# Substitutions in a nanobody directed against the thioredoxin-like protein YosR

The target was the SPBc2 prophage-derived thioredoxin-like protein YosR, from Archaea, or possibly one domain of it. The binding site consisted largely of loops, bordered by helices and strands. All effects on binding, like the structures behind them, were computed rather than measured.

Target sequence: MKVQVLTTPGCSTCNTLEKMLEKLGIHYDLIDVTEEPEFLEKYPIFTAPGLVIDDKLEFVGIPKLVELEKKLSK

Starting nanobody (VHH): QLQLVESGGGLVQAGGSLRLSCTASGSADYMGWFRQGPGKEREFVAVIFFEKDSTYYVDSVKGRFTISRDNAKNTLYLQMNSLKSEDTAVYYCAAKGPNGNSLFDYWGKGTRVTVSS

Predicted starting complex, target first:
Amino acid sequence: MKVQVLTTPGCSTCNTLEKMLEKLGIHYDLIDVTEEPEFLEKYPIFTAPGLVIDDKLEFVGIPKLVELEKKLSK
Amino acid sequence: QLQLVESGGGLVQAGGSLRLSCTASGSADYMGWFRQGPGKEREFVAVIFFEKDSTYYVDSVKGRFTISRDNAKNTLYLQMNSLKSEDTAVYYCAAKGPNGNSLFDYWGKGTRVTVSS
Repeated sequence: MKVQVLTTPGCSTCNTLEKMLEKLGIHYDLIDVTEEPEFLEKYPIFTAPGLVIDDKLEFVGIPKLVELEKKLSK
Repeated sequence: QLQLVESGGGLVQAGGSLRLSCTASGSADYMGWFRQGPGKEREFVAVIFFEKDSTYYVDSVKGRFTISRDNAKNTLYLQMNSLKSEDTAVYYCAAKGPNGNSLFDYWGKGTRVTVSS
């Protein structure tokens, strides 16, 4: 399972999502769109954070924990 | 609060050119253009990152569109050449403010571009 968090510098809500993923024990990659702008083309996203799971944009913003756990279910 | 005002939209023949402008009321870290065609979702067109002085374009406009900035006028441009009917859309200027929490914090109201055959 590939988990990527789409971010931009200074995004405090992105930190909140990162902490949620860390508490769930999920390994994830941070994608800074100023460094990897191709992600703006790839996904229909305007806000942060974006949560991409297995190359699909699953959430925009902070998901509810139960919805996040369902999507990440093992 | 950063205000963005677009201009330059209009009706143009296929193969023609048009230049969009966006005047910003304040500073941004980066600015870009998005568009929304009839019945479609809003999509990324181009971005310019001011600190790095770098640009990125969606594949469908590469070689035809050029994003640029006039720092003295605090104005973003999109030069659109070799226009096609699929370029018909409302074009939105967007910006990331210095303290914003979104990928793009501020949006203009849009300017309509219609490309006729």

Residues were numbered sequentially along each chain, without an antibody numbering scheme. In the starting model, binder Leu103 sat among target Thr7, Thr8, Val33 and Ile45 to Ala48, while binder Phe34, Arg42 and Trp107 surrounded target Phe46. Binder Phe49, Lys52 and Tyr56 faced the acidic target stretch from Thr34 to Glu41. This design was the first lead.

Trial 1. The substitution of lysine in place of Tyr56 greatly reduced predicted affinity. The tyrosine had rested against target Pro37 and Glu38 and hydrogen-bonded to Glu41, whereas the variant could not be placed reliably. A positive charge was apparently no replacement for the ring and hydroxyl, even beside two glutamates.

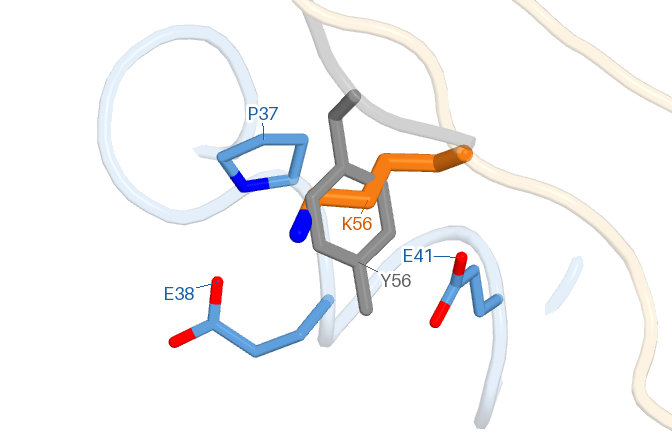
Lysine in place of Tyr56, with the old side chain gray, the new one orange, and target Pro37, Glu38 and Glu41 blue. Dashes in these pictures mark polar contacts in a single prediction; the text follows the consensus of the predictions, so the two can differ.

Trial 2. Threonine in place of Tyr30 gave a binder predicted to be far poorer than the current lead. Tyr30 had hydrogen-bonded to target Thr8 and lain against Thr34. No dependable model of the complex emerged; threonine retains a hydroxyl but may have been too short to reach both residues.

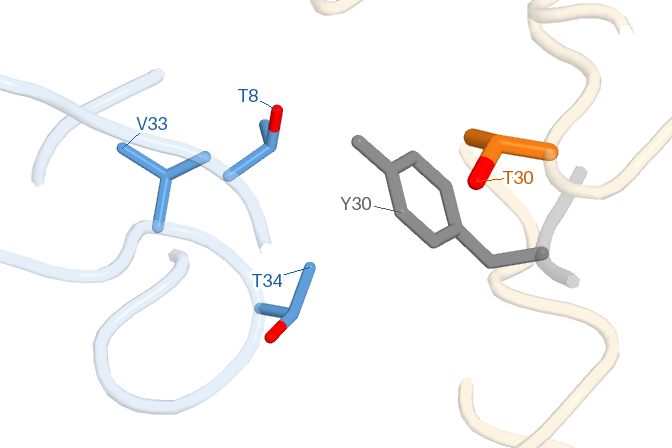
Threonine in place of Tyr30, with target Thr8, Val33 and Thr34.

Trial 3. With leucine in place of Val47 and asparagine in place of Lys52, modelled binding suffered severely. Val47 had only grazed target Leu40, while Lys52 had formed a salt bridge with target Glu35 and a hydrogen bond to the Thr34 backbone. Asparagine cannot form that bridge, but the variant's position was uncertain and neither substitution could be blamed alone.

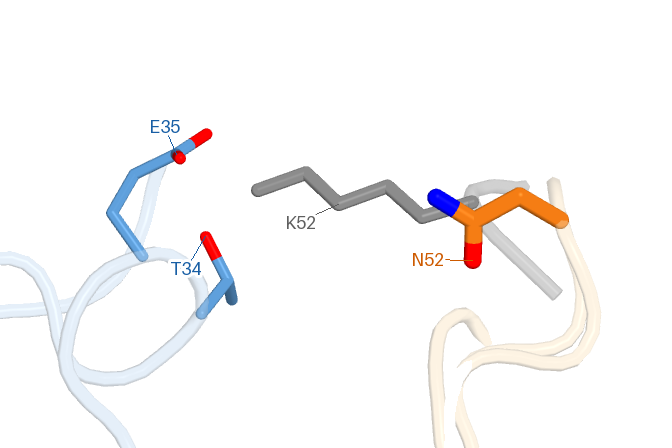
Asparagine in place of Lys52, overlaid on the earlier pose, with target Thr34 and Glu35.

Trial 4. All told, the variant with aspartate in place of Val47 and arginine in place of Lys52 was predicted to bind more weakly. Arginine kept the lysine's interactions and added others, including a salt bridge to target Asp32. However, the aspartate brought a charge near nonpolar target Pro37 and Leu40, and binder Tyr30 lost its hydrogen bond to target Thr8. These costs may have outweighed the gains.

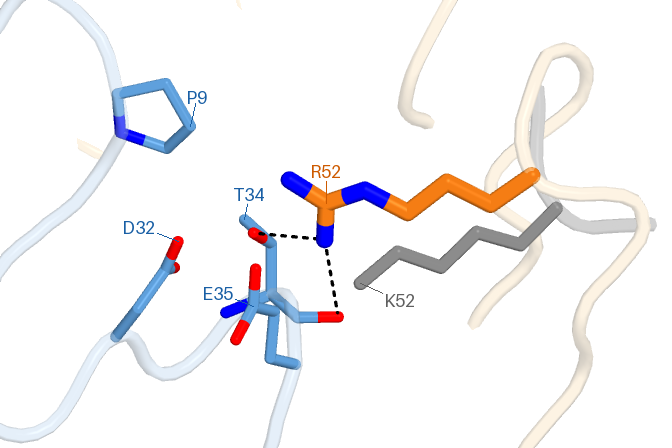
Arginine in place of Lys52, with target Pro9, Asp32, Thr34 and Glu35.

Trial 5. Methionine in place of Ser102 and histidine in place of Leu103 together reduced predicted affinity. Ser102 had touched target Thr47, and Leu103 had occupied the pocket lined by target Val33, Ile45 and Phe46. A polar histidine may have suited that lining poorly, although the complex was too uncertain to show this.

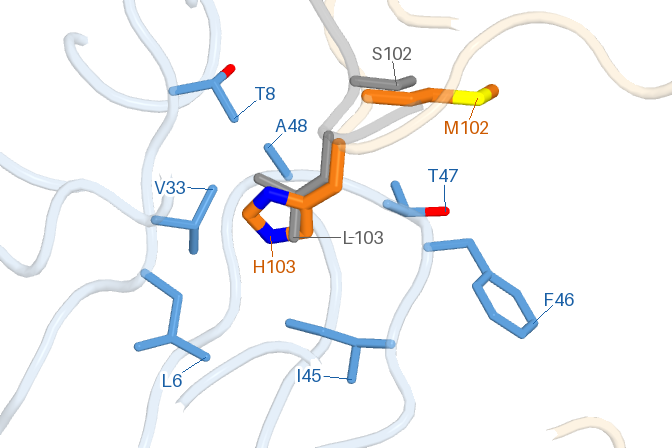
Methionine in place of Ser102 and histidine in place of Leu103, with target Val33 and Ile45 to Ala48.

Trial 6. Glutamate in place of Asn101 and phenylalanine in place of Leu103 gave a binder expected to surpass the current lead. Phe103 retained the leucine's contacts, including the backbone hydrogen bond with target Phe46, and also reached target Leu6 and Leu40. Glu101 kept a hydrogen bond to target Ser12, and binder Lys96 gained one to the target Pro9 backbone. Fuller packing of the pocket plausibly contributed, and both substitutions were carried forward.

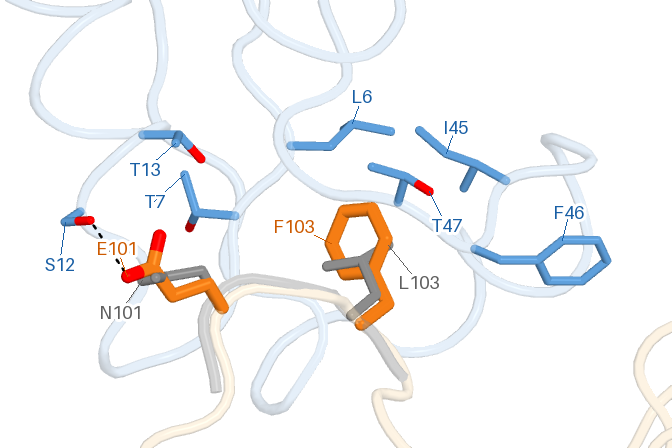
Glutamate in place of Asn101 and phenylalanine in place of Leu103, with target Leu6, Ser12, Ile45 and Phe46.

Trial 7. With proline in place of Glu101, computed binding suffered. Proline made a backbone hydrogen bond with target Ala48 but gave up the bond to target Ser12, and binder Lys96 lost its bond to target Pro9. This suggested that a flexible hydrogen-bond acceptor served better here than a rigid ring.

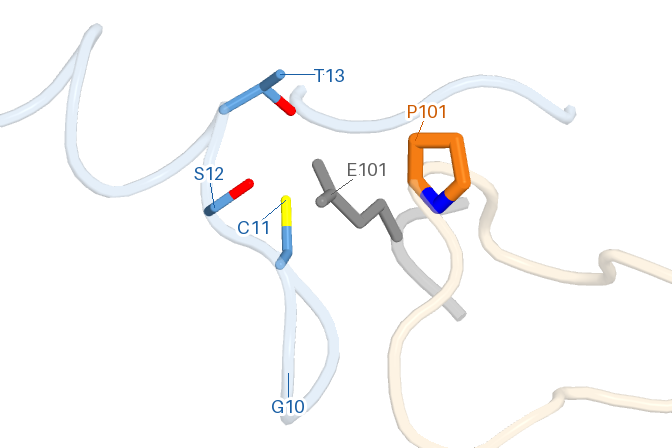
Proline in place of Glu101, with target Gly10 to Thr13.

Trial 8. The variant with tryptophan in place of Tyr30 and aspartate in place of Glu101 was predicted to bind much more weakly. Aspartate still hydrogen-bonded to target Ser12. Tryptophan lay against target Thr8 and Thr34 without the tyrosine's hydrogen bond, and binder Lys96 lost its contacts with target Thr8 and Pro9. Disruption around that loop was a possible cause, though the substitutions were not separated.

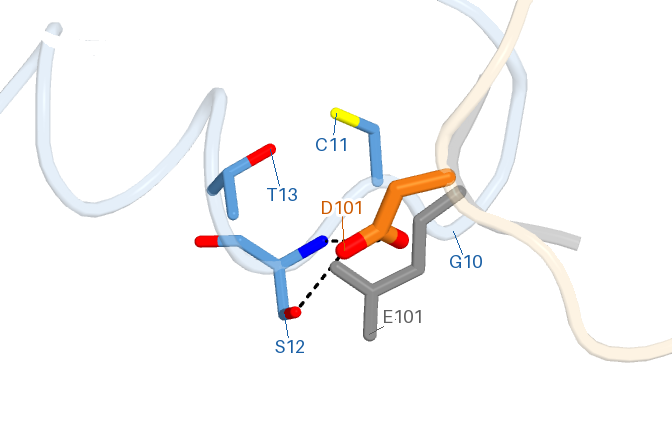
Aspartate in place of Glu101, with target Gly10 to Thr13.

Trial 9. Arginine in place of Lys52 and alanine in place of Lys96 reduced predicted affinity. This time arginine held the target Thr34 backbone but made no salt bridge. Alanine, lacking the lysine's reach, left target Thr8 and Pro9 untouched, and binder Tyr30 lost its hydrogen bond. Either site could have accounted for the decline.

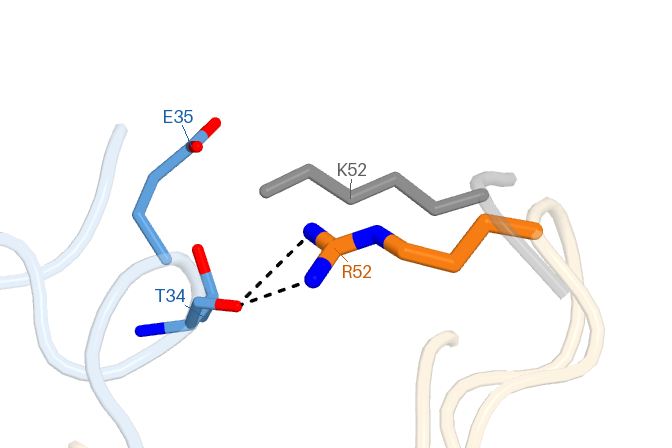
Arginine in place of Lys52, with target Thr34 and Glu35.

Trial 10. Tryptophan in place of Asp29 and aspartate in place of Ser102 gave a binder predicted to be better than the current lead. Asp29 had made no lasting contact, whereas the broad indole ring settled against target Pro9. Asp102 turned the serine's glancing contacts into packing against target Thr47 and a hydrogen bond to the Ala48 backbone. Either gain may have helped, and both substitutions were kept, although binder Lys96 lost its bond to target Pro9.

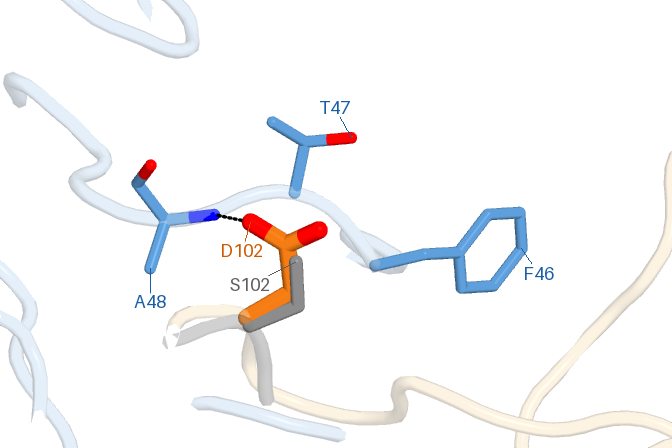
Aspartate in place of Ser102, with target Phe46, Thr47 and Ala48.

Trial 11. With glycine in place of Glu101 and asparagine in place of Asp102, modelled binding suffered. Asparagine preserved the aspartate's contacts, but glycine forfeited hydrogen bonds to target Ser12 and the Thr13 backbone. That was the more visible loss, although removing the charge at binder position 102 may also have mattered.

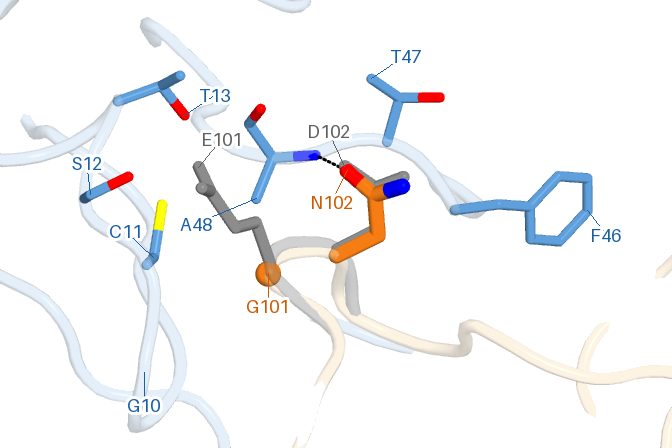
Glycine in place of Glu101 and asparagine in place of Asp102, with target Ser12, Thr13, Thr47 and Ala48.

Trial 12. All told, the variant with serine in place of Phe49 was computed to bind far more weakly. The ring had covered target Thr34 and Pro37, while serine made no persistent contact. Other binder residues gained packing nearby, but Tyr30 and Lys52 lost hydrogen bonds. The ring therefore seemed both to supply nonpolar surface and to support its neighbours.

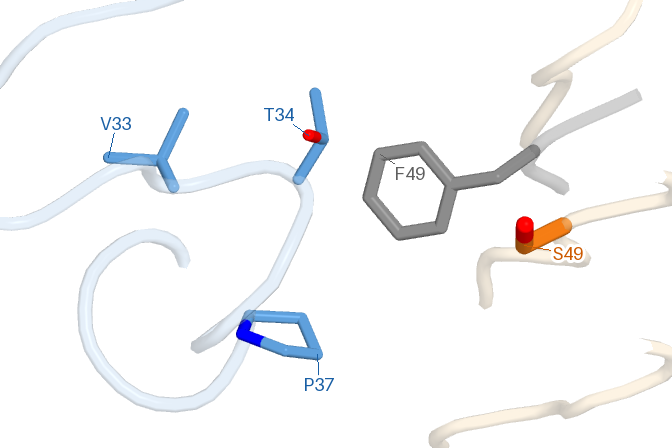
Serine in place of Phe49, with target Val33, Thr34 and Pro37.

Trial 13. The substitution of alanine in place of Gly97 enhanced predicted affinity and was carried forward. Neither residue made sustained contact with the target. Binder Lys96 regained its hydrogen bond to the target Pro9 backbone, so the less flexible alanine may have steadied the binder loop, an indirect effect that the contacts could not establish.

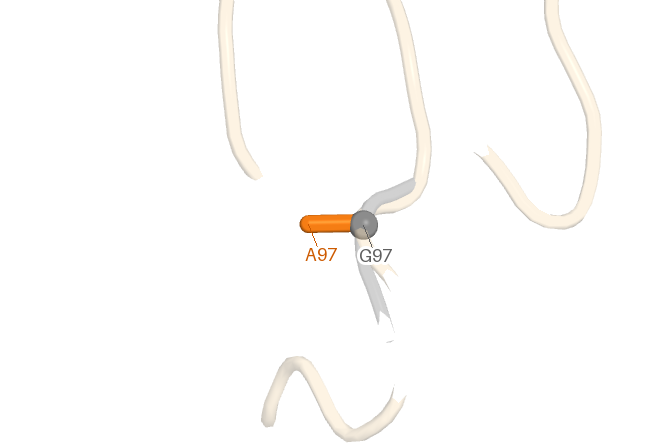
Alanine in place of Gly97, with no target residue near enough to be drawn.

Trial 14. Threonine in place of Asp102 gave a binder expected to be far poorer than the current lead. Threonine hydrogen-bonded to the target backbone at Phe46 and Ala48. However, binder Phe103 and Phe104 both lost their backbone bonds with target Phe46, and binder Glu101 lost its bond to target Thr13. The branched side chain may have displaced the backbone pairing.

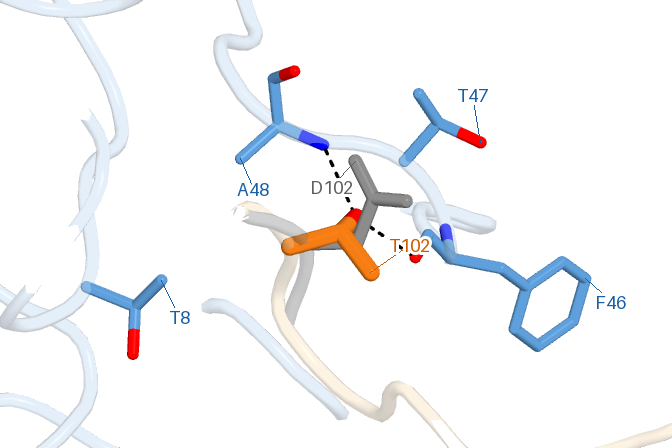
Threonine in place of Asp102, with target Thr8 and Phe46 to Ala48.

Trial 15. With aspartate in place of Glu101 and leucine in place of Phe103, predicted binding suffered. Aspartate held target Ser12 but no longer reached Thr13, and leucine lost contact with target Leu6 and Thr47. The bond from binder Lys96 to target Pro9 also disappeared. Both smaller side chains appeared to fall short, though their shares of the loss were unresolved.

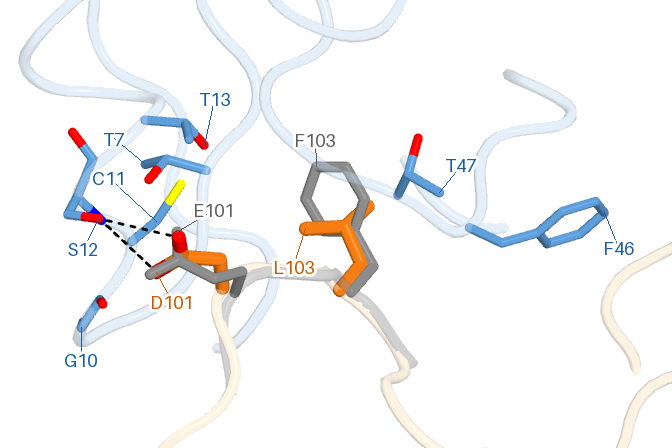
Aspartate in place of Glu101 and leucine in place of Phe103, with target Ser12, Thr13, Phe46 and Thr47.

Trial 16. The variant with tyrosine in place of Phe49 and glutamate in place of Tyr56 was predicted to bind much more weakly. Tyr49 kept the ring contacts and added a hydrogen bond to the target Val33 backbone. Glu56 lost the bond to target Glu41 and lay close to the like charge of target Glu38. Repulsion was a plausible cause, but binder Tyr30 also lost its hydrogen bond, and a cost from Tyr49 could not be excluded.

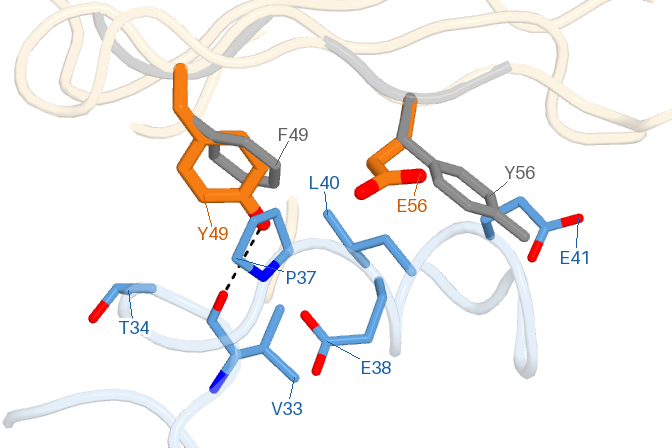
Tyrosine in place of Phe49 and glutamate in place of Tyr56, with the old binder overlaid on the new pose, beside target Val33, Pro37, Glu38 and Glu41.

Trial 17. The substitution of aspartate in place of Val47 sharply reduced computed affinity. Both residues merely brushed target Leu40, yet binder Tyr30 lost its contacts with target Thr8 and Thr34, and binder Phe44 parted from target Leu40. A charge at this nonpolar spot probably disturbed the surrounding interface, consistent with trial 4.

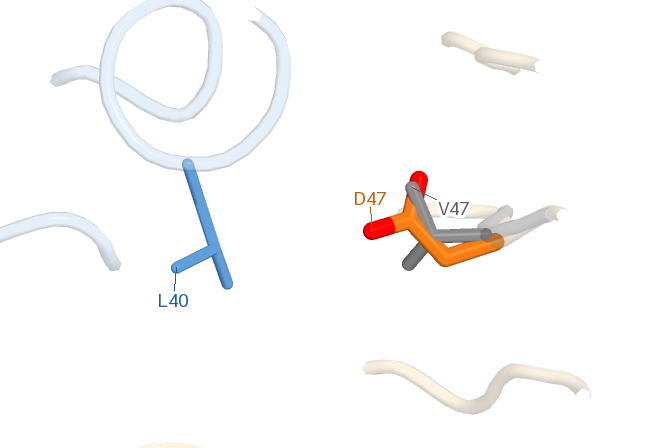
Aspartate in place of Val47, with the old binder overlaid on the new pose, beside target Leu40.

Trial 18. Glutamate in place of Gly100 and arginine in place of Phe103 gave a binder predicted to be far poorer than the current lead. Gly100 had skimmed target Pro9 to Cys11, and Phe103 had filled the pocket. The variant had no reliable placement. Burying arginine would probably be costly, and glutamate may also have crowded the target loop.

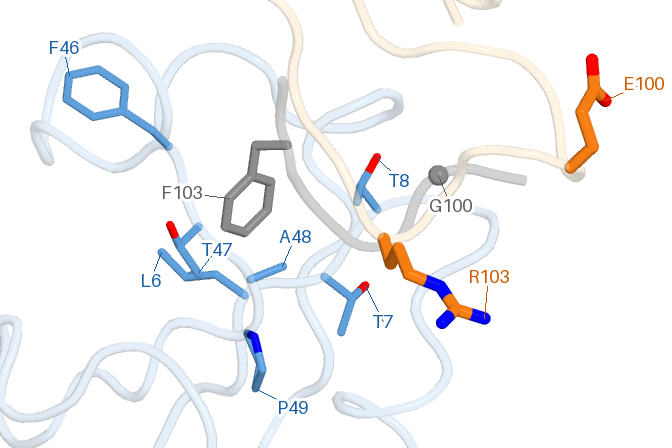
Glutamate in place of Gly100 and arginine in place of Phe103, overlaid on the earlier pose, with target Leu6 to Thr8 and Phe46 to Pro49.

Trial 19. With aspartate in place of Asn99 and leucine in place of Phe103, modelled binding suffered. Binder position 99 lost only a faint contact with target Gly10. As in trial 15, leucine missed target Leu6 and Thr47, and binder Lys96 lost its bond to target Pro9. The repetition pointed to an underfilled pocket, although leucine was never tested alone.

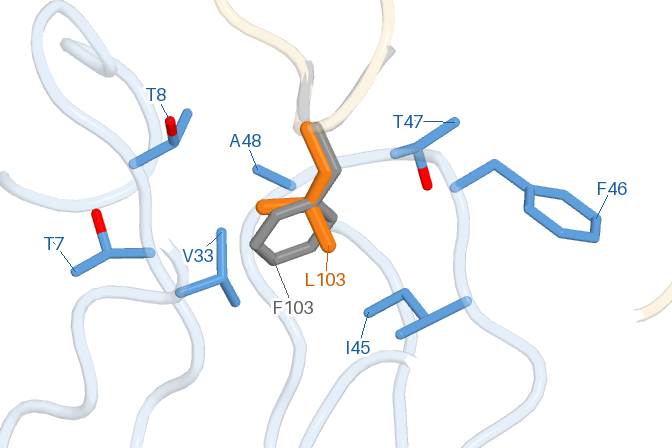
Leucine in place of Phe103, with target Thr7, Thr8, Val33 and Ile45 to Ala48.

The best design overall was that of trial 13. It carried tryptophan in place of Asp29, alanine in place of Gly97, glutamate in place of Asn101, aspartate in place of Ser102 and phenylalanine in place of Leu103. It was predicted to bind far better than the starting nanobody, and its interface was modelled with confidence.

Final sequence: QLQLVESGGGLVQAGGSLRLSCTASGSAWYMGWFRQGPGKEREFVAVIFFEKDSTYYVDSVKGRFTISRDNAKNTLYLQMNSLKSEDTAVYYCAAKAPNGEDFFDYWGKGTRVTVSS

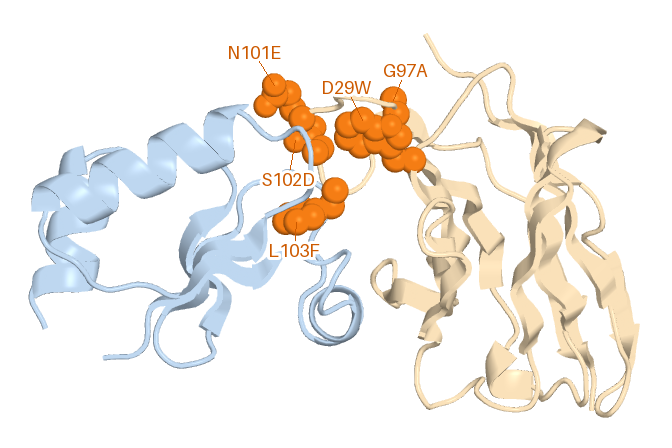
The final complex, with the target pale blue, the binder pale orange, and side chains that differ from the start as orange spheres.

The predictions favored an interface centred on binder positions 101 to 104. Position 103 suited a large nonpolar ring reaching target Leu6, with the backbone at 103 and 104 paired to target Phe46. Glutamate at 101 could hydrogen-bond to target Ser12 and Thr13, and aspartate at 102 engaged target Ala48 while preserving that pairing. Alanine was preferred to glycine at 97, and tryptophan at 29 added contact with target Pro9. Of the retained substitutions, only the alanine was introduced alone.

Elsewhere on the binder, the predictions favored keeping tyrosines at 30 and 56 for both packing and hydrogen bonds, phenylalanine at 49 and valine at 47. Lysines at 52 and 96 were supported less directly, through paired substitutions. The models disfavored small polar residues at 30 or 49, aspartate at 47, lysine at 56, proline at 101 and threonine at 102. Paired substitutions also argued against glutamate at 56 and polar or charged residues at 103. New contacts did not rescue predicted binding in any variant that lost the hydrogen bond from binder Tyr30 to target Thr8 or the backbone pairing with target Phe46.